Student: The target is a SAM-dependent methyltransferase from Streptomyces.

Target sequence: MTAFEPIGCATGDAERLGELLAAATPLAGRGTPVVLAGWGPPERCATSSVLRVATRLADPLRGARSWRPALRDDLEEIAQRAGLRPDGSGRVACPFGYADVNNAVRGLLSTGLFDPAITATGQEQVDKEVTEALHPHVRQDGTVWMPNVFRYLIARTPQ

Starting binder: GIRAEETAEEVEIDGHVIARTTIRIRYRDLDVILRVALGARDDEAVWVEAEPALTRDGRPVIVLADSDLV

The predicted pose of the binder on its target:
């Protein structure tokens, strides 16, 4: 059996994850473990309130409503469509944080996630709205802390 | 069962001071480490780095982490 290097990545949607799995799993041997991880429910993710600014400002007609992190059922469905056998699942904390609000705004905007919002409303408006969304997550010492729940699925390639 | 643990640390990535969360998942033949941060990489919605991971008998593990923004 040829060893296959681990693949770690962040993807933007379930379709992209399915494409990565379809590319990776044929190269793996039988019974190869696959670990998928992603956002838990939006109500358990403090960061969701900030990320919704991006979609809300980019498209006011459908914006904040359209942001939906993958559900646990979606991960299992993706794995099964890729021919994988689910083996276990769970949840784990995955907080995001920054030294202060200025670092948070710079860091978030550096991801490109807010570029459509900037195009639609301008940098100044996005800076303002992101800063306002971050406010509940600023600690007394000035750090920004956003607790999140991630979920994971452990699956295996067919025998 | 499955053991999943997290720790967070402050790091500097591309001039930004951010928290990076290390998640370790141990289960049967797996011992997988994910390092996750939001920001600092232009082509990713969530910056995720997976440590090279092997089963206890030295076989490779596929790790994909997804943050879905629609």
């Amino acid at each position: 059996m040829t060893a296959f290097e681990p693949i770690g990545c962040a993807t933007g949607d379930a379709e992209r994850l399915g494409e990565l799995l379809a590319a990776a799993t044929p190269l793996a041997g039988r019974g190869t473990p696959v670990v998928l991880a992603g956002w838990g429910p939006p109500e358990r993710c403090a960061t969701s309130s900030v990320l919704r600014v991006a979609t809300r400002l980019a498209d006011p007609l459908r914006g904040a409503r359209s942001w939906r992190p993958a559900l646990r059922d979606d991960l299992e469905e993706i794995a099964q469509r890729a021919g994988l056998r689910p083996d276990g699942s769970g949840r784990v904390a995955c907080p995001f944080g920054y030294a202060d609000v200025n670092n948070a705004v710079r860091g978030l905007l550096s991801t490109g996630l807010f570029d459509p919002a900037i195009t639609a409303t301008g940098q100044e408006q996005v800076d303002k709205e992101v800063t306002e969304a971050l406010h509940p997550h600023v600690r007394q010492d000035g750090t920004v802390w956003m607790p999140n729940v991630f979920r994971y699925l452990i699956a295996r390639t067919p025998q | 069962g499955i053991r999943a643990e997290e720790t967070a640390e402050e790091v500097e990535i591309d001039g930004h001071v951010i928290a990076r969360t290390t998640i370790r998942i141990r289960y049967r033949d797996l011992d997988v480490i994910l390092r996750v941060a939001l920001g600092a990489r232009d082509d990713e919605a969530v910056w995720v780095e997976a440590e090279p991971a092997l089963t206890r008998d030295g076989r490779p593990v596929i790790v994909l982490a997804d943050s879905d923004l629609v």

Tutor: The structures here are modeled, so every effect on binding is a prediction.

Student: The first step is L30→V, where the binder's leucine rests against the target's P33 and I154. What happens?

Tutor: Predicted affinity is about the same. Valine keeps P33 but no longer reaches I154, which suggests that this contact adds little. The starting design remains the incumbent.

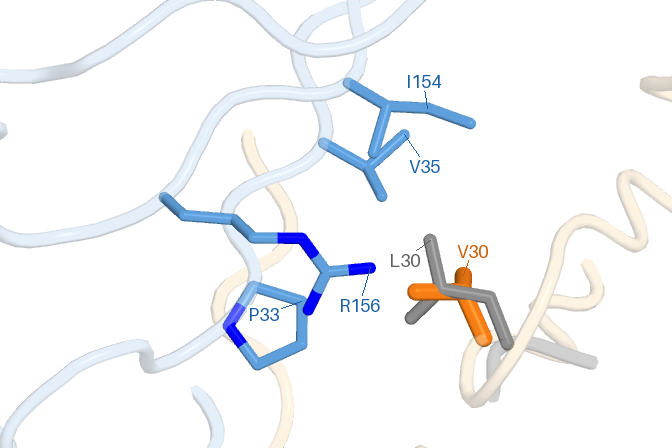
L30→V near the target's P33 and I154, with the old side chain gray, the new one orange and target residues blue. Dashes in these pictures mark polar contacts in a single prediction; only those that persist from model to model count as bonds in the text.

Student: What about Y27→K? This tyrosine packs against the target's D87 and I154 and hydrogen-bonds to the D87 backbone.

Tutor: The variant is predicted to bind far worse and is dropped. It has no reliable pose, so its contacts are unknown. Lysine may be a poor substitute for a flat side chain with a hydrogen-bonding tip.

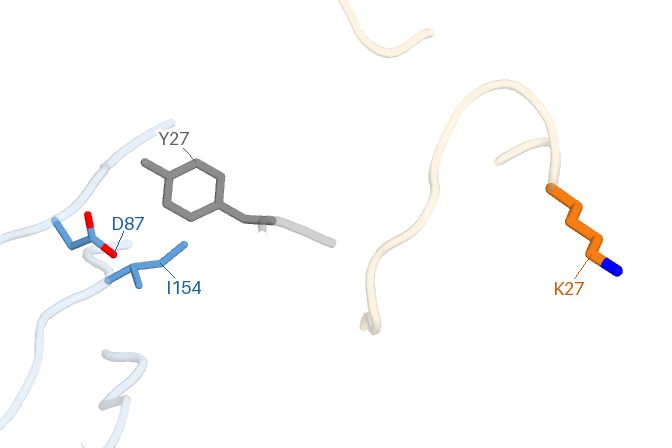
Y27→K, overlaid on the earlier design's pose, with the target's D87 and I154.

Student: In the binder's first strand, E6 touches the target's A93. How does E6→Y fare?

Tutor: Predicted affinity is higher, and this becomes the incumbent. Tyrosine keeps A93 and adds the target's P95. An aromatic ring probably suits these nonpolar residues better than a carboxylate does, though contacts also change elsewhere.

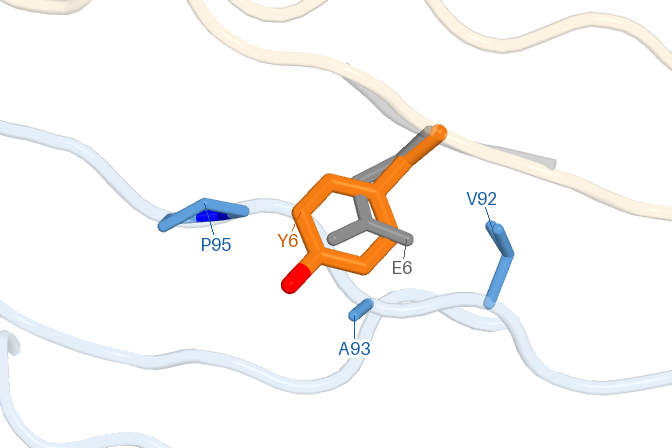
E6→Y beside the target's V92, A93 and P95.

Student: And E51→R, at a loop glutamate that only grazes the target's P6?

Tutor: It is computed to be unfavorable, so E51 stays. Arginine finds no lasting partner, the pose shifts, and binder residues D43, A45 and V46 lose their holds on the target's S110, L113 and W39. The local contacts don't explain why.

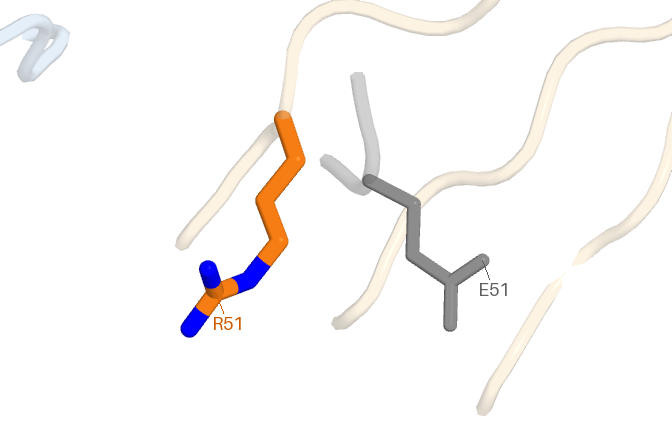
E51→R, with the old binder overlaid on the new pose and no target residue close enough to draw.

Student: Suppose Y27→K comes up again, now with Y6 in place. The tyrosine at 27 still lies against the target's D87 and I154.

Tutor: The calculation strongly disfavors it, and again no trustworthy pose emerges. The added packing from Y6 apparently cannot compensate, so Y27 is kept.

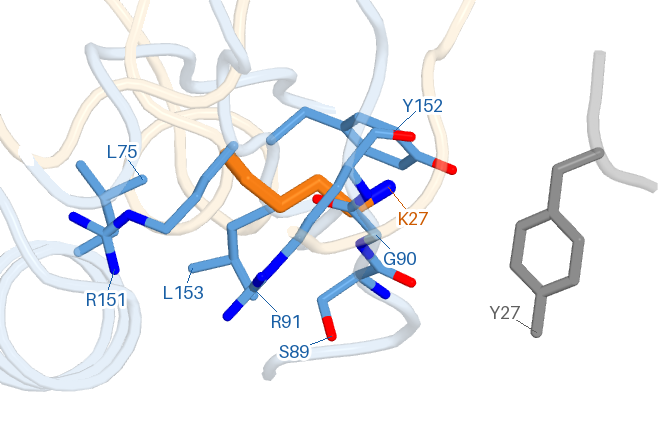
Y27→K, overlaid on the earlier design's pose, with target residues including S89, R151 and Y152.

Student: The binder's S67 touches the target's A10, and its backbone hydrogen-bonds to W39. What does S67→L do?

Tutor: It leaves predicted affinity essentially unchanged, and the incumbent stands. Leucine trades A10 for the target's F150 while the backbone bond survives. New nonpolar packing may be offset by contacts lost elsewhere.

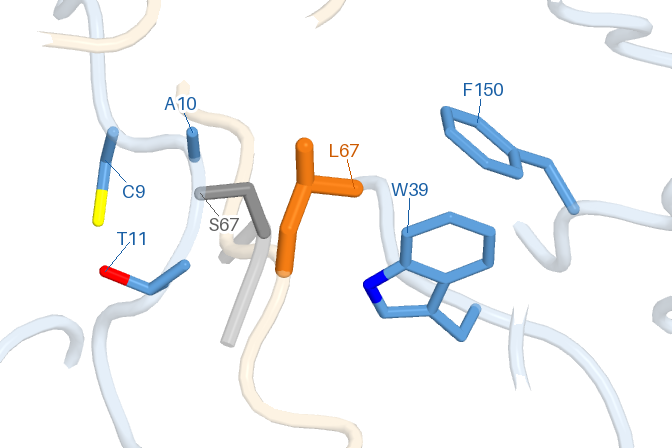
S67→L among the target's A10, W39 and F150.

Student: Next is V36→K, in the binder's third strand, where valine sits against the target's C94 and F96.

Tutor: Predicted affinity is much lower, and the mutation is discarded. Lysine touches the target's F96 and F150 but leaves C94, and the pose moves. The likely cost is putting a charge in a hydrophobic patch with nothing to neutralize it.

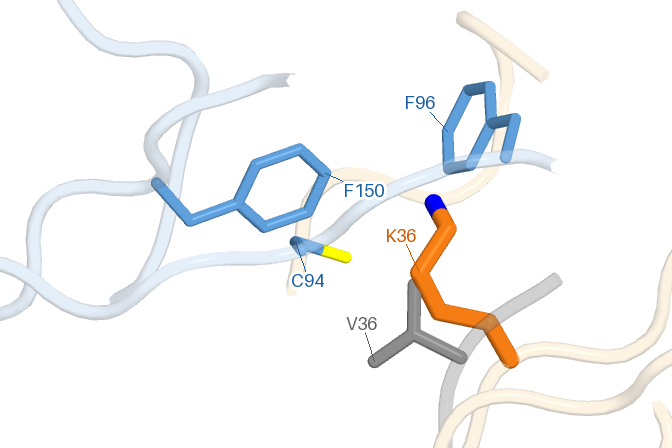
V36→K with the target's C94, F96 and F150.

Student: Nearby, the binder's I23 contacts the target's V92 and C94. How about I23→N?

Tutor: That design is predicted to bind worse, so isoleucine stays. Asparagine keeps V92 and both touches and hydrogen-bonds to the target's Y152, but loses C94. The new bond seemingly does not repay the lost hydrophobic packing.

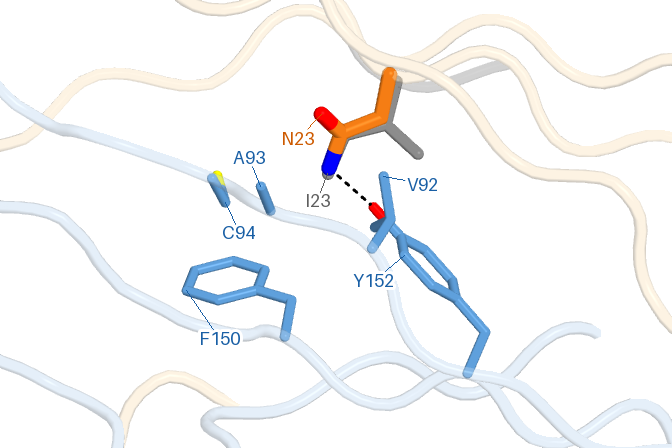
I23→N with the target's V92, C94 and Y152.

Student: What of A37→Y? The binder's alanine hardly touches the target, just brushing F96.

Tutor: It is strongly favored by the calculation and joins Y6 in the incumbent. Yet the tyrosine also only brushes F96, so its own contacts don't explain the gain. Elsewhere, the binder's Y6 adds the target's V92 and W145, and its E10 bonds to the target's A99 backbone, while some second-strand contacts disappear. The ring may act indirectly, by changing how the binder's sheet sits.

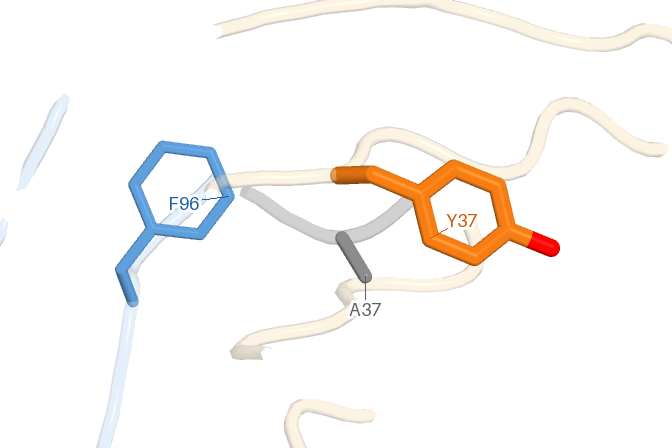
A37→Y near the target's F96.

Student: Its neighbor L38 packs against the target's F96 and L108. What follows from L38→P?

Tutor: The mutation is computed to be very unfavorable and is not kept. Proline touches the target's F96 and Y98, with a backbone bond to Y98, but gives up L108. The pose shifts, and the binder's Y6 loses V92 and W145. Proline lacks leucine's reach and a backbone NH, so it plausibly weakens the packing and distorts the strand.

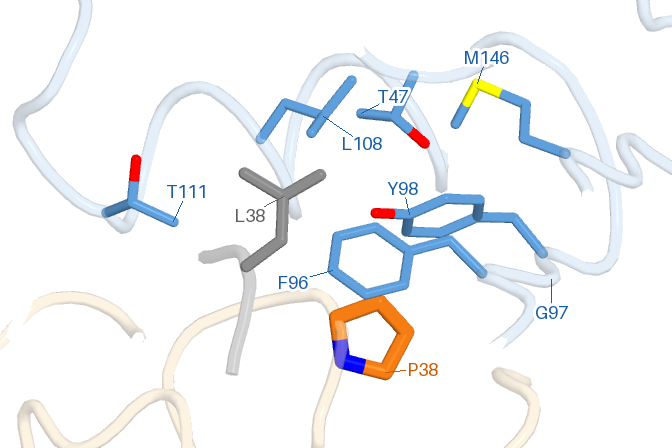
L38→P with the target's F96, Y98 and L108.

Student: The binder's E10 hydrogen-bonds to the target's A99 backbone and to N103, which it also packs against. Does E10→D matter?

Tutor: The calculation finds little difference, so E10 remains. Aspartate keeps both hydrogen bonds and leans on the target's Y98 instead. Either acid seems able to reach these donors.

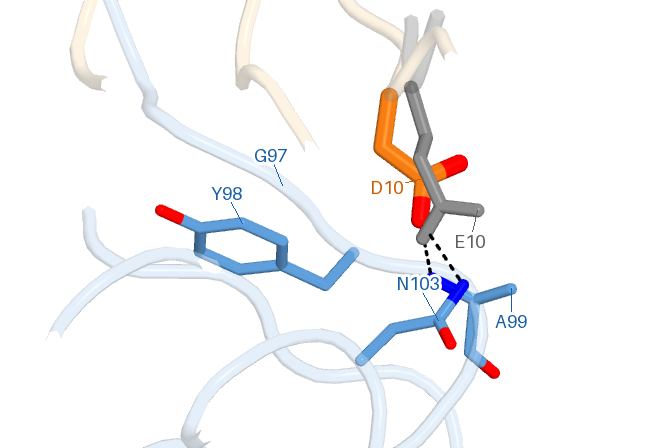
E10→D beside the target's Y98, A99 and N103.

Student: Back at the binder's L30, still against the target's P33 and I154, what about L30→I?

Tutor: Predicted affinity hardly moves, and leucine is retained. Isoleucine holds both contacts, although the binder's V63 and A65 lose backbone bonds to the target's I7 and C9. Together with the valine result, this suggests that several aliphatic shapes fit here.

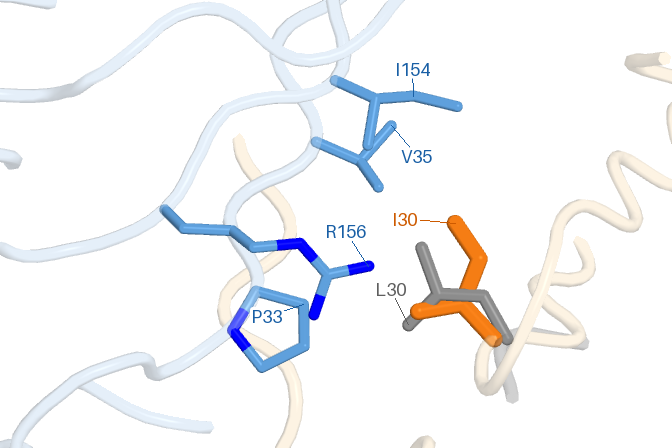
L30→I near the target's P33 and I154.

Student: Now Y37→R, replacing the binder tyrosine that skims the target's F96?

Tutor: The result is predicted to bind much worse, so Y37 stays. Arginine skims F96 too, but the pose changes, and the contacts that the binder's Y6 and E10 gained with A37→Y vanish. Bulk alone is apparently not enough. The aromatic ring may matter, though direct contacts cannot show how.

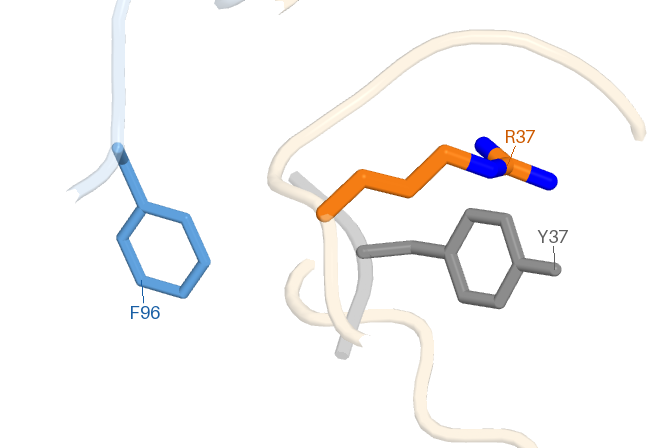
Y37→R near the target's F96.

Student: A40, in a binder loop, touches the target's S110. How does A40→P come out?

Tutor: It is computed to be roughly neutral and is not carried forward. Proline keeps the S110 contact. This loop presumably accommodates a rigid backbone more easily than the strand at 38 does.

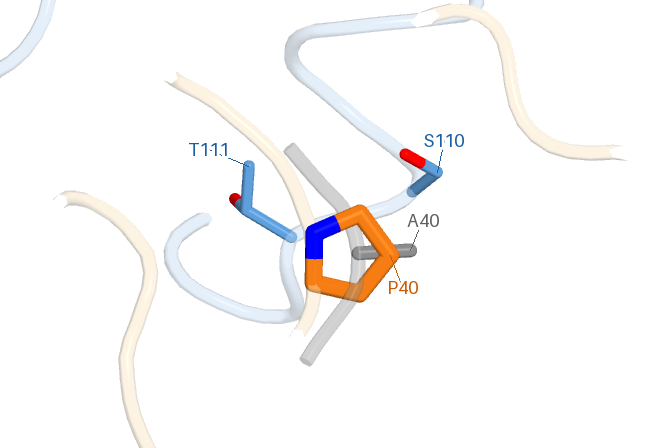
A40→P beside the target's S110 and T111.

Student: And Y27→R? The tyrosine now hydrogen-bonds to both the backbone and side chain of the target's D87, and packs against D87 and I154.

Tutor: Predicted affinity is similar, and the incumbent is unchanged. Arginine keeps the backbone bond and I154 and forms a salt bridge with D87. However, it sits near the target's positive R156, and the binder's R28 loses its own bridge to D87. So positive charge alone is unlikely to explain the lysine results. Arginine's flat, hydrogen-bonding end may mimic tyrosine better, though the surrounding design also differs.

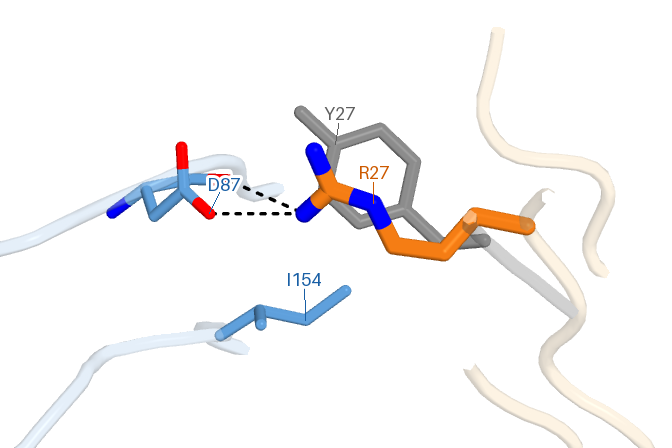
Y27→R with the target's D87 and I154.

Student: What about L69→K? This binder leucine packs against the target's W39, C45, T47 and S48, with a backbone bond to S48.

Tutor: The calculation shows no real preference, so leucine stays. Lysine only grazes the target's W39 and W67, but the binder's V70 leaves L51 and takes over W39, C45 and T47. The tail seems to compensate by rearranging.

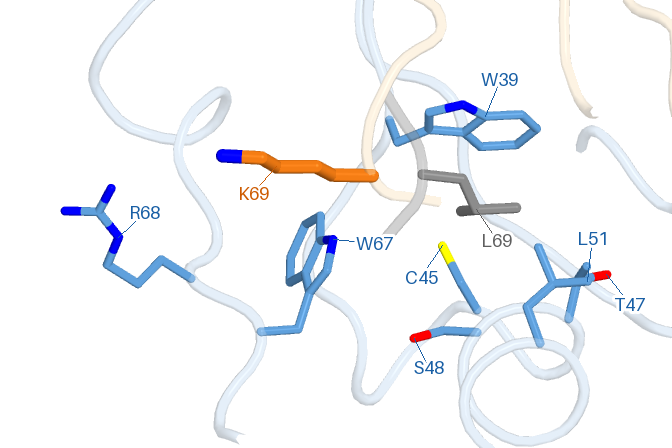
L69→K among target residues including W39, C45, T47 and S48.

Student: Which design is best overall?

Tutor: The one carrying E6→Y and A37→Y, which is predicted to bind far better than the start.

Final binder: GIRAEYTAEEVEIDGHVIARTTIRIRYRDLDVILRVYLGARDDEAVWVEAEPALTRDGRPVIVLADSDLV

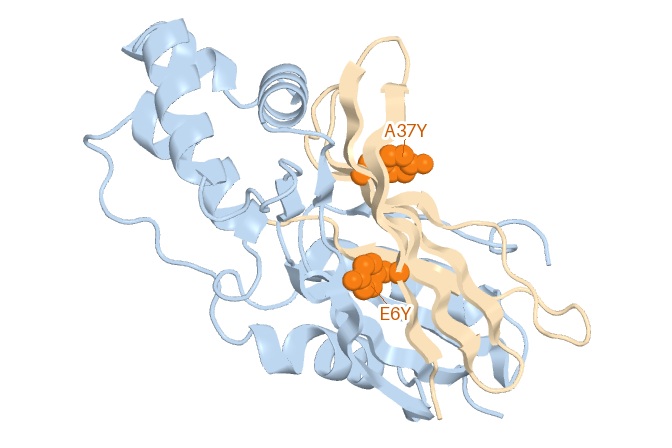
The final complex, with the target pale blue, the binder pale orange and side chains that differ from the start as orange spheres.

Student: So what does this target want from a binder?

Tutor: The predictions favor nonpolar cover over the target's V92 to F96 stretch and nearby L108 and W145, supplied by tyrosine at binder position 6 and aliphatic side chains at 23, 36 and 38. They favor tyrosine at 37, probably for an indirect reason, and tyrosine or arginine at 27, facing the target's D87. Binder residues 62 to 66 also pair backbones with the target's P33 to A37 strand, though no step tests this directly.

Either acid serves at binder position 10, and 30, 40, 67 and 69 tolerate the mutations tried. The calculation advises against lysine at 27 or 36, asparagine at 23, proline at 38, and arginine at 37 or 51.